# Reshaping a minibinder against a lipoyl-binding domain

The surface covered by the binder was an exposed β-strand edge, flanked by loops bearing hydrophobic and acidic side chains. It belonged to a lipoyl-binding domain-containing protein from a Planctomycetaceae bacterium. Nothing here was measured: every structure and every effect on binding is a computed prediction.

Target sequence: MDATSCLELVTPDFGLANELLVVTAWLAKSGDSVTHGEPLVEITANDVTIGVSAPASGTLRQLCVEEDTVVTAGDVLAQIDLEET

Starting minibinder, 80 residues: GKESFTEKFREVFREMISKARELMKEYGYISASINLIFTDPNKNDIQLRVRLRNSKGKTMTFTARLSLDDGVIEVKIEEQ

The two are predicted to dock like this:
């Protein structure tokens, strides 16, 4: 269904049971236009940086987690207002 | 559906991390970044792009594609 909606970008379950996940960088700001596939946030797990990209084009409504915050699977990272069709 | 896709995603992601760490050790890459690219939020279709970088700035990229349609999970890895 392609109705007007707000997509929540949540922390994926990476399966890294013994590793802390920390949001280490936001690559976009509230209010930015974002494009599908555009990297939005970097989450660091020890020696690996994980970039989570925009799952759809839209407008970045809000960043829900500050940099240097520990996150777990299911935590909301950001809200994206989806473009209607 | 989504729970099955989530379990397969975890397996593939863990495999990609393990491969990235192996390549860093064997070939002198000093960092790894993994980008999750969601093909369609209404479909269980995800692309993982791994980018490794060495101390000279040279990069290697490989992509795993994970999709779930009609109960079939397909994984394909391509080097760039």
């Amino acid at each position: 269904m392609d109705a007007t909606s707000c997509l929540e970008l949540v922390t994926p379950d990476f399966g890294l049971a013994n590793e802390l996940l920390v949001v280490t960088a936001w690559l976009a700001k509230s209010g930015d236009s974002v494009t599908h596939g555009e990297p939005l946030v970097e989450i660091t797990a020890n020696d690996v940086t994980i970039g989570v990209s925009a799952p759809a084009s839209g407008t970045l409504r809000q960043l829900c987690v500050e940099e240097d915050t520990v996150v777990t699977a299911g935590d909301v990272l950001a809200q994206i207002d989806l473009e209607e069709t | 559906g989504k729970e099955s896709f989530t379990e397969k995603f975890r397996e593939v992601f863990r495999e990609m991390i393990s491969k990235a760490r192996e390549l860093m050790k064997e070939y002198g890459y000093i960092s790894a970044s993994i980008n999750l690219i969601f093909t369609d939020p209404n479909k269980n279709d995800i692309q993982l792009r791994v980018r490794l970088r060495n101390s000279k700035g040279k990069t290697m990229t490989f992509t795993a594609r994970l999709s779930l349609d009609d109960g079939v999970i397909e994984v394909k890895i391509e080097e760039q």

The binder's first strand paired with that edge, with A32, I34 and L36 making backbone hydrogen bonds to target T49, G51 and S53. Farther along, binder F38 rested on target P55. From the binder's first helix, F9, F13 and I17 covered a patch including target P12, F14, V48 and I50. On either side, binder R10 formed a salt bridge with target D13, and binder R21 with target E19 and D47.

Each design was built on the best so far, the incumbent, and compared with it. All substitutions were in the binder, and target residues are always marked as such.

## F13→W, M24→A and F38→L

These substitutions compromised predicted affinity for the target. F13 had nestled against target F14 and I50, and F38 against target P55, while M24 only grazed target D47. The variant could not be placed reliably, so its contacts were unknown. Tryptophan may have been too bulky, but no single change could be blamed.

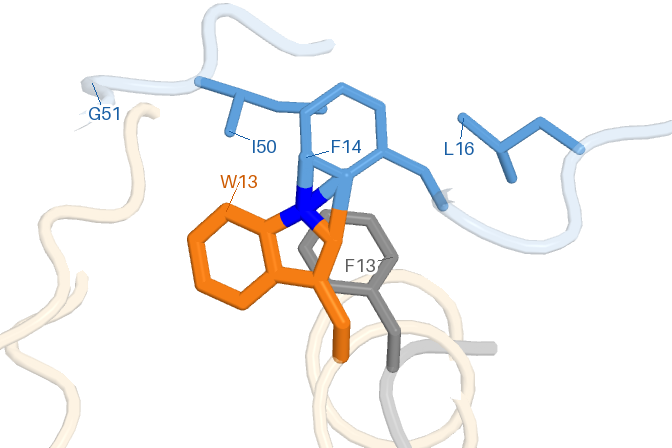
F13→W near target F14, L16 and I50, with the old side chain gray, the new one orange and target residues blue. Each close-up shows one of several predicted models, with close polar atoms joined by dashes; the text goes by what most predictions agree on, which may be fewer bonds.

## R21→M and I34→L

All told, this variant was predicted to bind more weakly. No dependable binding geometry emerged. Uncharged methionine could not have kept the salt bridges from R21 to target E19 and D47. Leucine also favors strands less than β-branched isoleucine, which may have mattered where I34 paired with target T49 and G51.

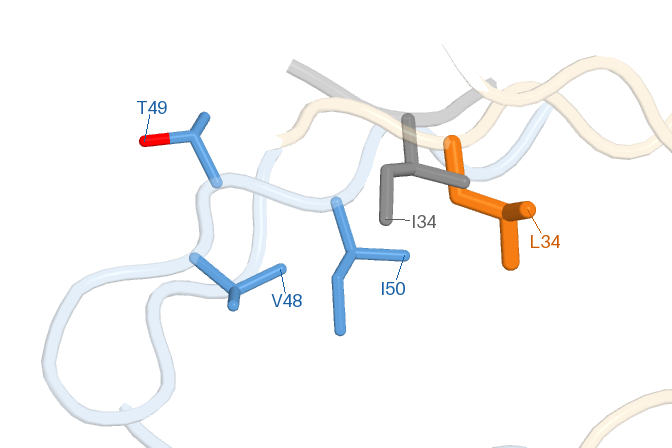
I34→L beside target V48, T49 and I50.

## R14→A, A32→I and L36→K

This trio was evaluated for its effect on binding, and the computed call was unfavorable. R14 had hardly reached target G15, A32 had paired with target T49, and L36 had lain against target P12 and V52. Burying a charged lysine there was a plausible cost, though the new complex was too uncertain to confirm it.

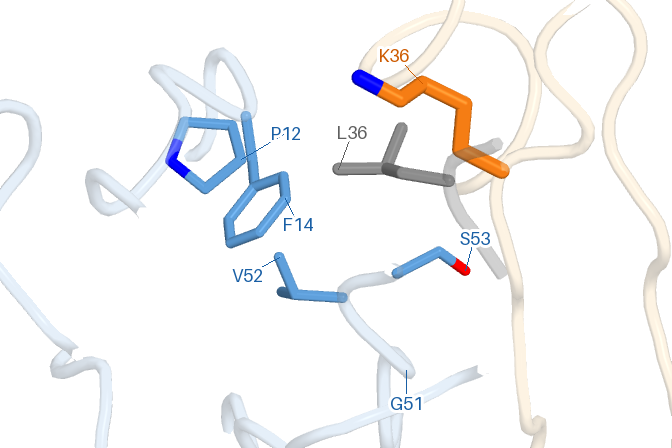
L36→K near target P12, F14 and V52.

## R10→A and R14→S

These substitutions boosted predicted affinity, and the design became the incumbent. A10 still touched target D13 but gave up the salt bridge, while S14 settled against target G15, which arginine had only brushed. Elsewhere, L36 lost contact with target P12. Shorter side chains may have suited the helix's approach to this loop; an exposed salt bridge often contributes little, because water competes for both charges.

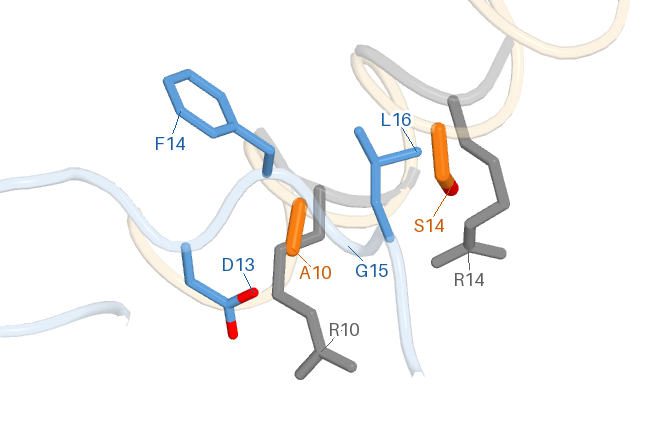
R10→A and R14→S along target D13, F14, G15 and L16.

## I17→E and I34→V

Overall, this variant was expected to bind far more weakly. I17 had covered target L16 and V48, and I34 also leaned on target V48. With no credible placement to inspect, a reasonable inference was that adding a charge and trimming a side chain left this hydrophobic patch poorly matched.

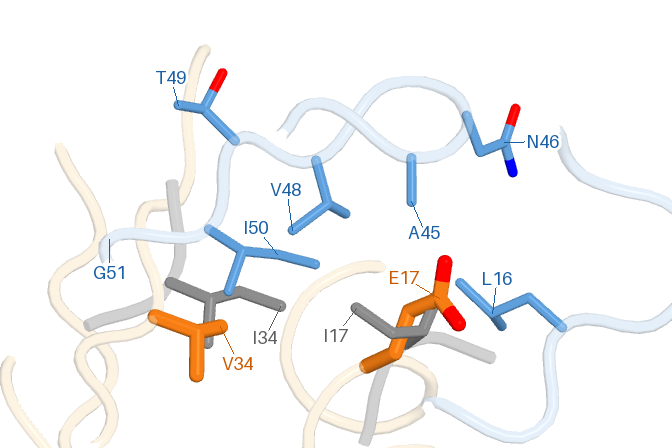
I17→E and I34→V around target L16, V48 and I50.

## M24→R, L36→I and I37→N

The computed verdict on binding was favorable, and all three substitutions were carried forward. R24 turned a glancing contact with target D47 into a salt bridge. I36 kept the backbone hydrogen bonds and added packing against target F14 and I50, although I34 lost touch with target V48. Position 37 remained peripheral, so the new charge pair and packing were the likelier contributors.

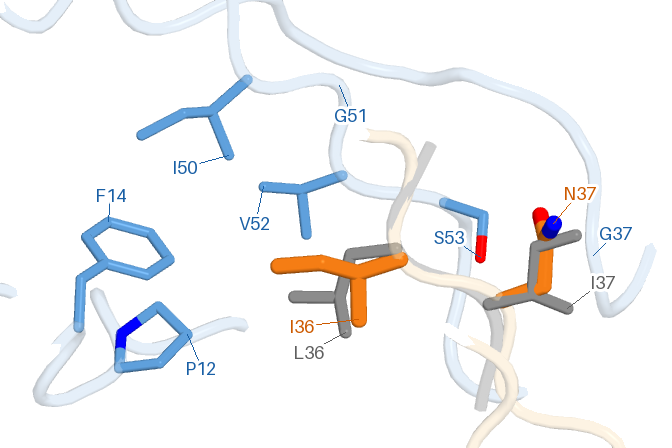
L36→I and I37→N near target F14, G37, I50 and S53.

## R21→K, A32→H and F38→L

These changes severely compromised predicted affinity. R21 had engaged target E19, D47 and the backbone of target A45; lysine keeps the charge but lacks arginine's broad hydrogen-bonding head. Histidine added bulk beside target T49, and leucine removed the ring over target P55. Any of these could have contributed, as no trustworthy complex was obtained.

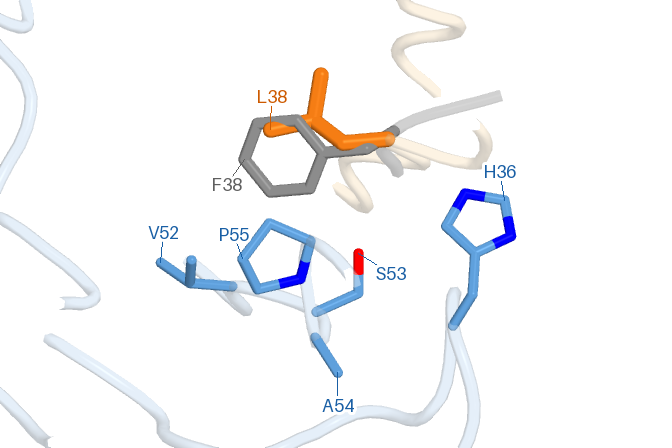
F38→L near target H36, V52 and P55, with the variant laid onto the earlier design's pose.

## F9→V, F38→L and P41→G

All told, this variant bound more weakly in the prediction. V9 lost the contact that F9 had made with target P12. L38 still met target P55 but lacked the backbone hydrogen bond to target H36, and G41 gave up proline's faint touch on target P55. The interface seemed to loosen at both sites.

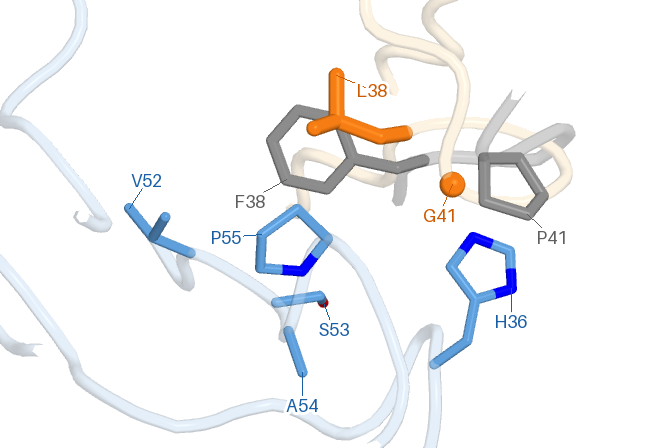
F38→L and P41→G near target H36 and P55.

## S4→T and S33→T

This pair was assessed for binding, and the predicted call was favorable, making it the incumbent. Position 4 had no lasting target contact before or after, and T33 touched target T49 less than serine had. The contacts did not explain the gain, though threonine's preference for strands might have helped at position 33.

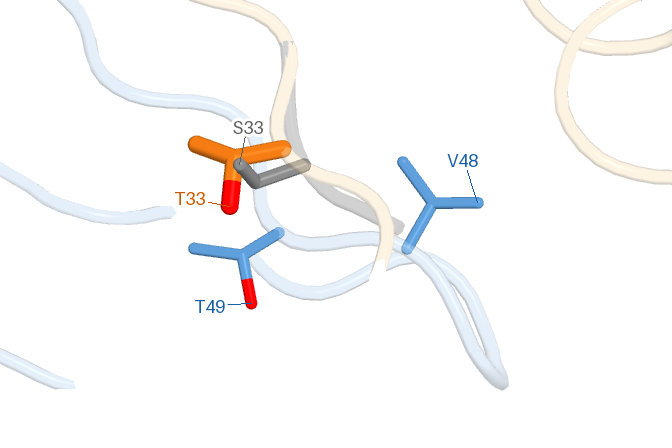
S33→T beside target V48 and T49.

## K8→A, S14→R and K56→E

These substitutions sharply reduced predicted affinity. R14 replaced serine's packing on target G15 with a hydrogen bond to its backbone, while positions 8 and 56 stayed out of steady contact. The contacts offered no clear reason for so large a loss. Removing two lysines and adding a glutamate may have weakened longer-range attraction to this acidic target, despite the added arginine.

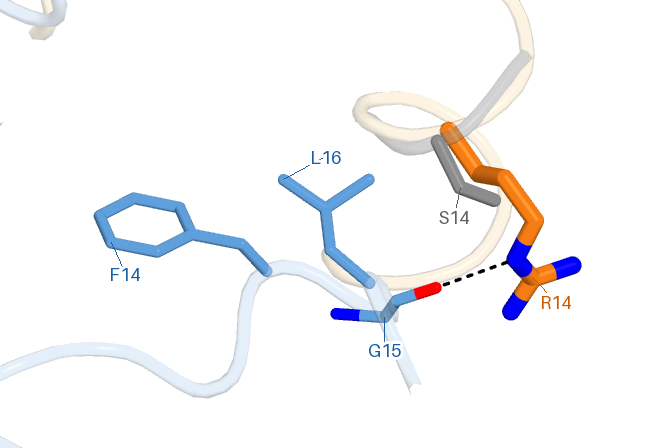
S14→R near target F14, G15 and L16.

## R21→Y and F38→W

On balance, this variant was modelled as binding more weakly. Y21 kept contact with target V48 and hydrogen-bonded to target D47, but the salt bridges were gone, and W38 merely skimmed target V10 and P55. The binder shifted, gaining some packing while losing other contacts, including the backbone bond from I34 to target T49. Larger rings apparently did not make a closer fit.

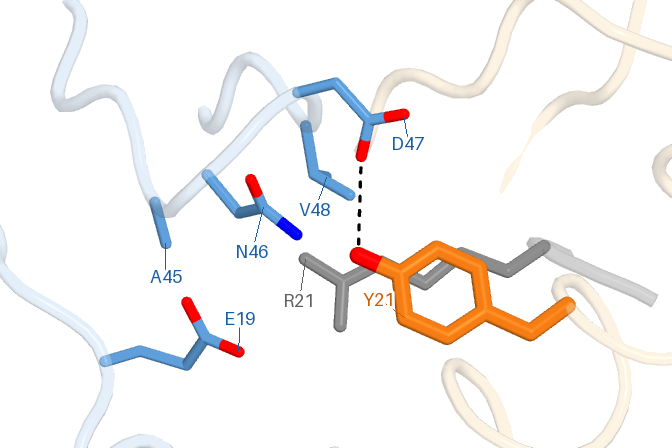
R21→Y near target E19, D47 and V48.

## I17→Y, A32→V and N35→H

The predicted effect on binding was favorable, and this design took over as incumbent. Y17 retained target L16 and V48 and also reached target A45. V32 added packing on target V48, while H35 pressed against target G51 and hydrogen-bonded to target S53. R21 exchanged its bonds to target E19 and A45 for contact with target N46, and R24 packed against target D47. Fuller coverage probably helped, though the credit could not be divided.

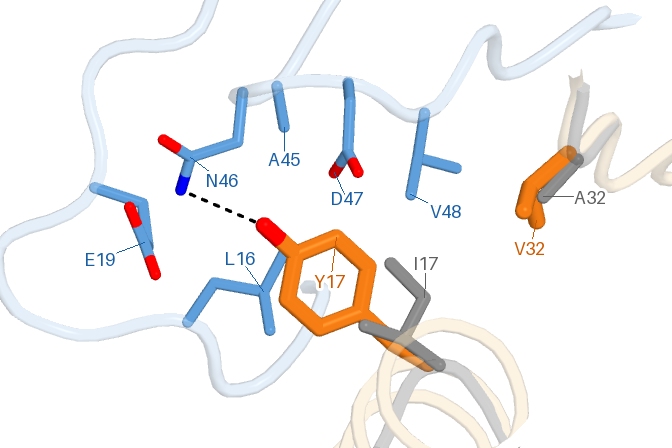
I17→Y and A32→V around target L16, A45 and V48.

## S14→R, S18→E and T61→S

These substitutions left predicted affinity about the same, and the incumbent stayed. R14 touched target L16 as well as target G15, while positions 18 and 61 made no persistent contact. Arginine was thus tolerable here, a caution against blaming it alone for the earlier loss alongside K8→A and K56→E.

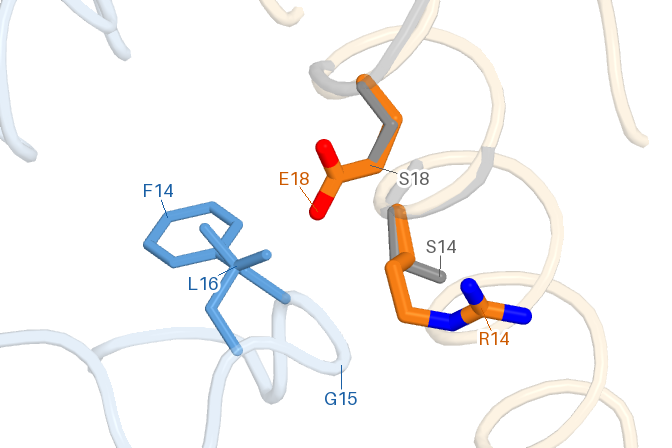
S14→R and S18→E near target F14, G15 and L16.

## S14→N, R24→N and I36→E

All told, this variant was predicted to bind much more weakly. Its position on the target was unresolved. Glutamate would have put a charge where I36 met target F14 and I50, echoing the earlier lysine. N24 could not have kept the salt bridge to target D47, and N14 changed the residue facing target G15.

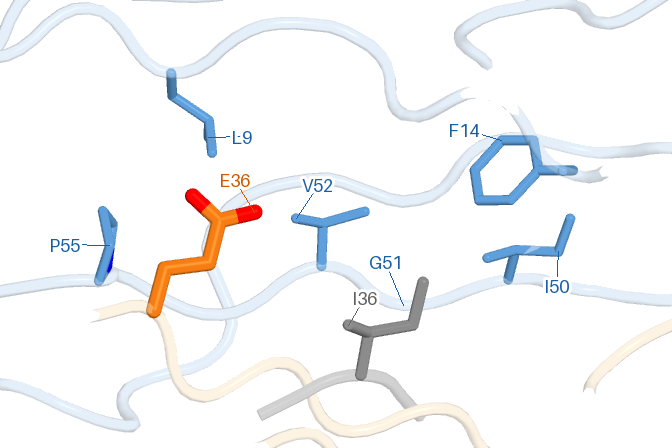
I36→E near target F14, I50 and V52, with the variant laid onto the earlier design's pose.

## F9→L, Y17→I and P41→V

This set was evaluated for binding, and the computed call was strongly unfavorable. L9 lost phenylalanine's hold on target P12, D13 and F14, and I17 kept only target L16. V41 touched target P55 instead of target A56. Although R21 regained target E19 and I34 reached target I50, F13 left target I50, suggesting that the helix was less well seated.

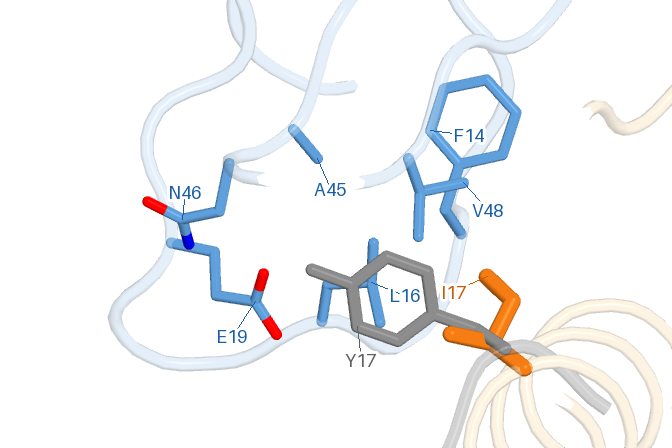
Y17→I near target F14, L16, A45 and V48.

## Y17→I and R24→M

These two reversions compromised predicted affinity. I17 held target L16 and V48 but not target A45, and M24 scarcely reached target D47. R21 recovered its bonds to target E19 and A45 while losing its packing on target N46 and V48. That exchange apparently did not make up for the missing ring and charge.

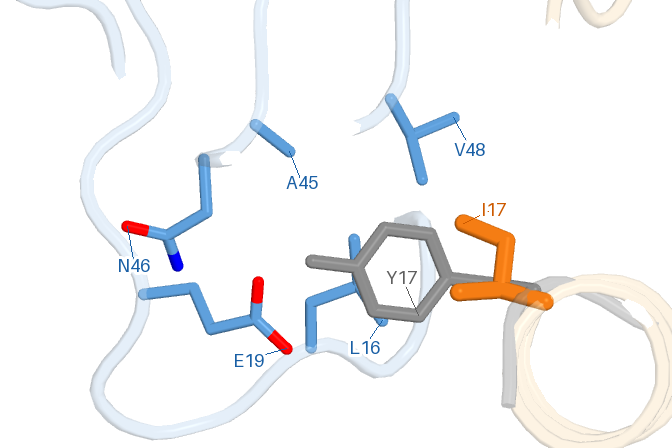
Y17→I near target L16, E19, A45 and V48.

## F9→L and Y17→I

Taken together, these substitutions were predicted to weaken binding greatly. L9 only brushed target D13, I17 retained just target L16, and F13 again lost target I50. The large loss therefore did not require P41→V. Since Y17→I had cost less when paired with R24→M, removing F9's ring probably mattered, though it was never tried alone.

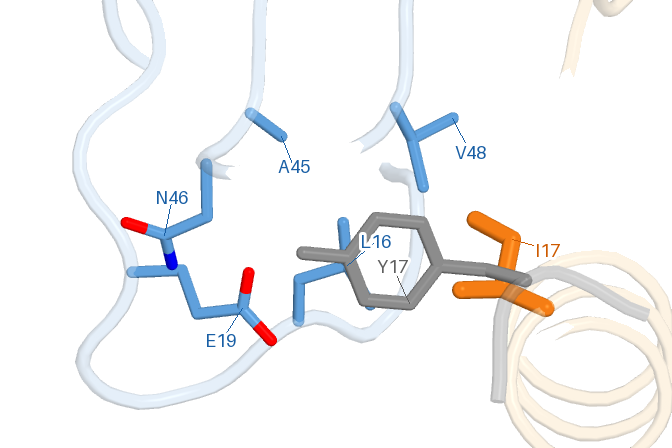
Y17→I beside target L16, A45, N46 and V48.

## The resulting design and what this target wants

The best design was the one that introduced I17→Y, A32→V and N35→H, having inherited S4→T, R10→A, R14→S, M24→R, S33→T, L36→I and I37→N. Its predicted binding was far better than that of the starting design, and its interface was modelled with confidence.

Final sequence: GKETFTEKFAEVFSEMYSKARELRKEYGYISVTIHINFTDPNKNDIQLRVRLRNSKGKTMTFTARLSLDDGVIEVKIEEQ

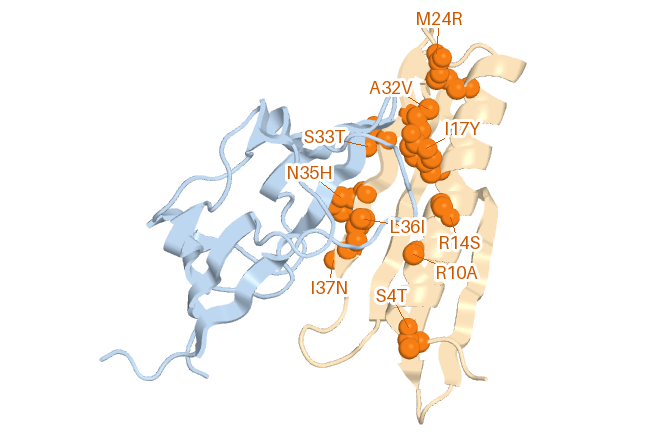
The whole final complex, with the target pale blue, the binder pale orange and side chains that differ from the start as orange spheres.

The predictions favored a binder strand paired through positions 32, 34 and 36 with target T49, G51 and S53. β-branched hydrophobic side chains suited these positions, covering target V48, I50 and F14. In the best design, H35 added a hydrogen bond to target S53, and F38 lay over target L9, V52 and P55.

On the helix, the predictions favored aromatic rings: F9 against target P12 through F14, F13 against target F14 and I50, and Y17 across target L16, A45 and V48. Arginines at 21 and 24 complemented target D47, whereas small residues sufficed at 10 and 14, and the salt bridge to target D13 was dispensable.

The predictions argued against charges at 17 or 36, smaller aliphatic residues at 9, leucine or tryptophan at 38, and replacing either arginine beside target D47. Because substitutions always came in groups, each of these preferences remains an inference, firmest where several designs agreed.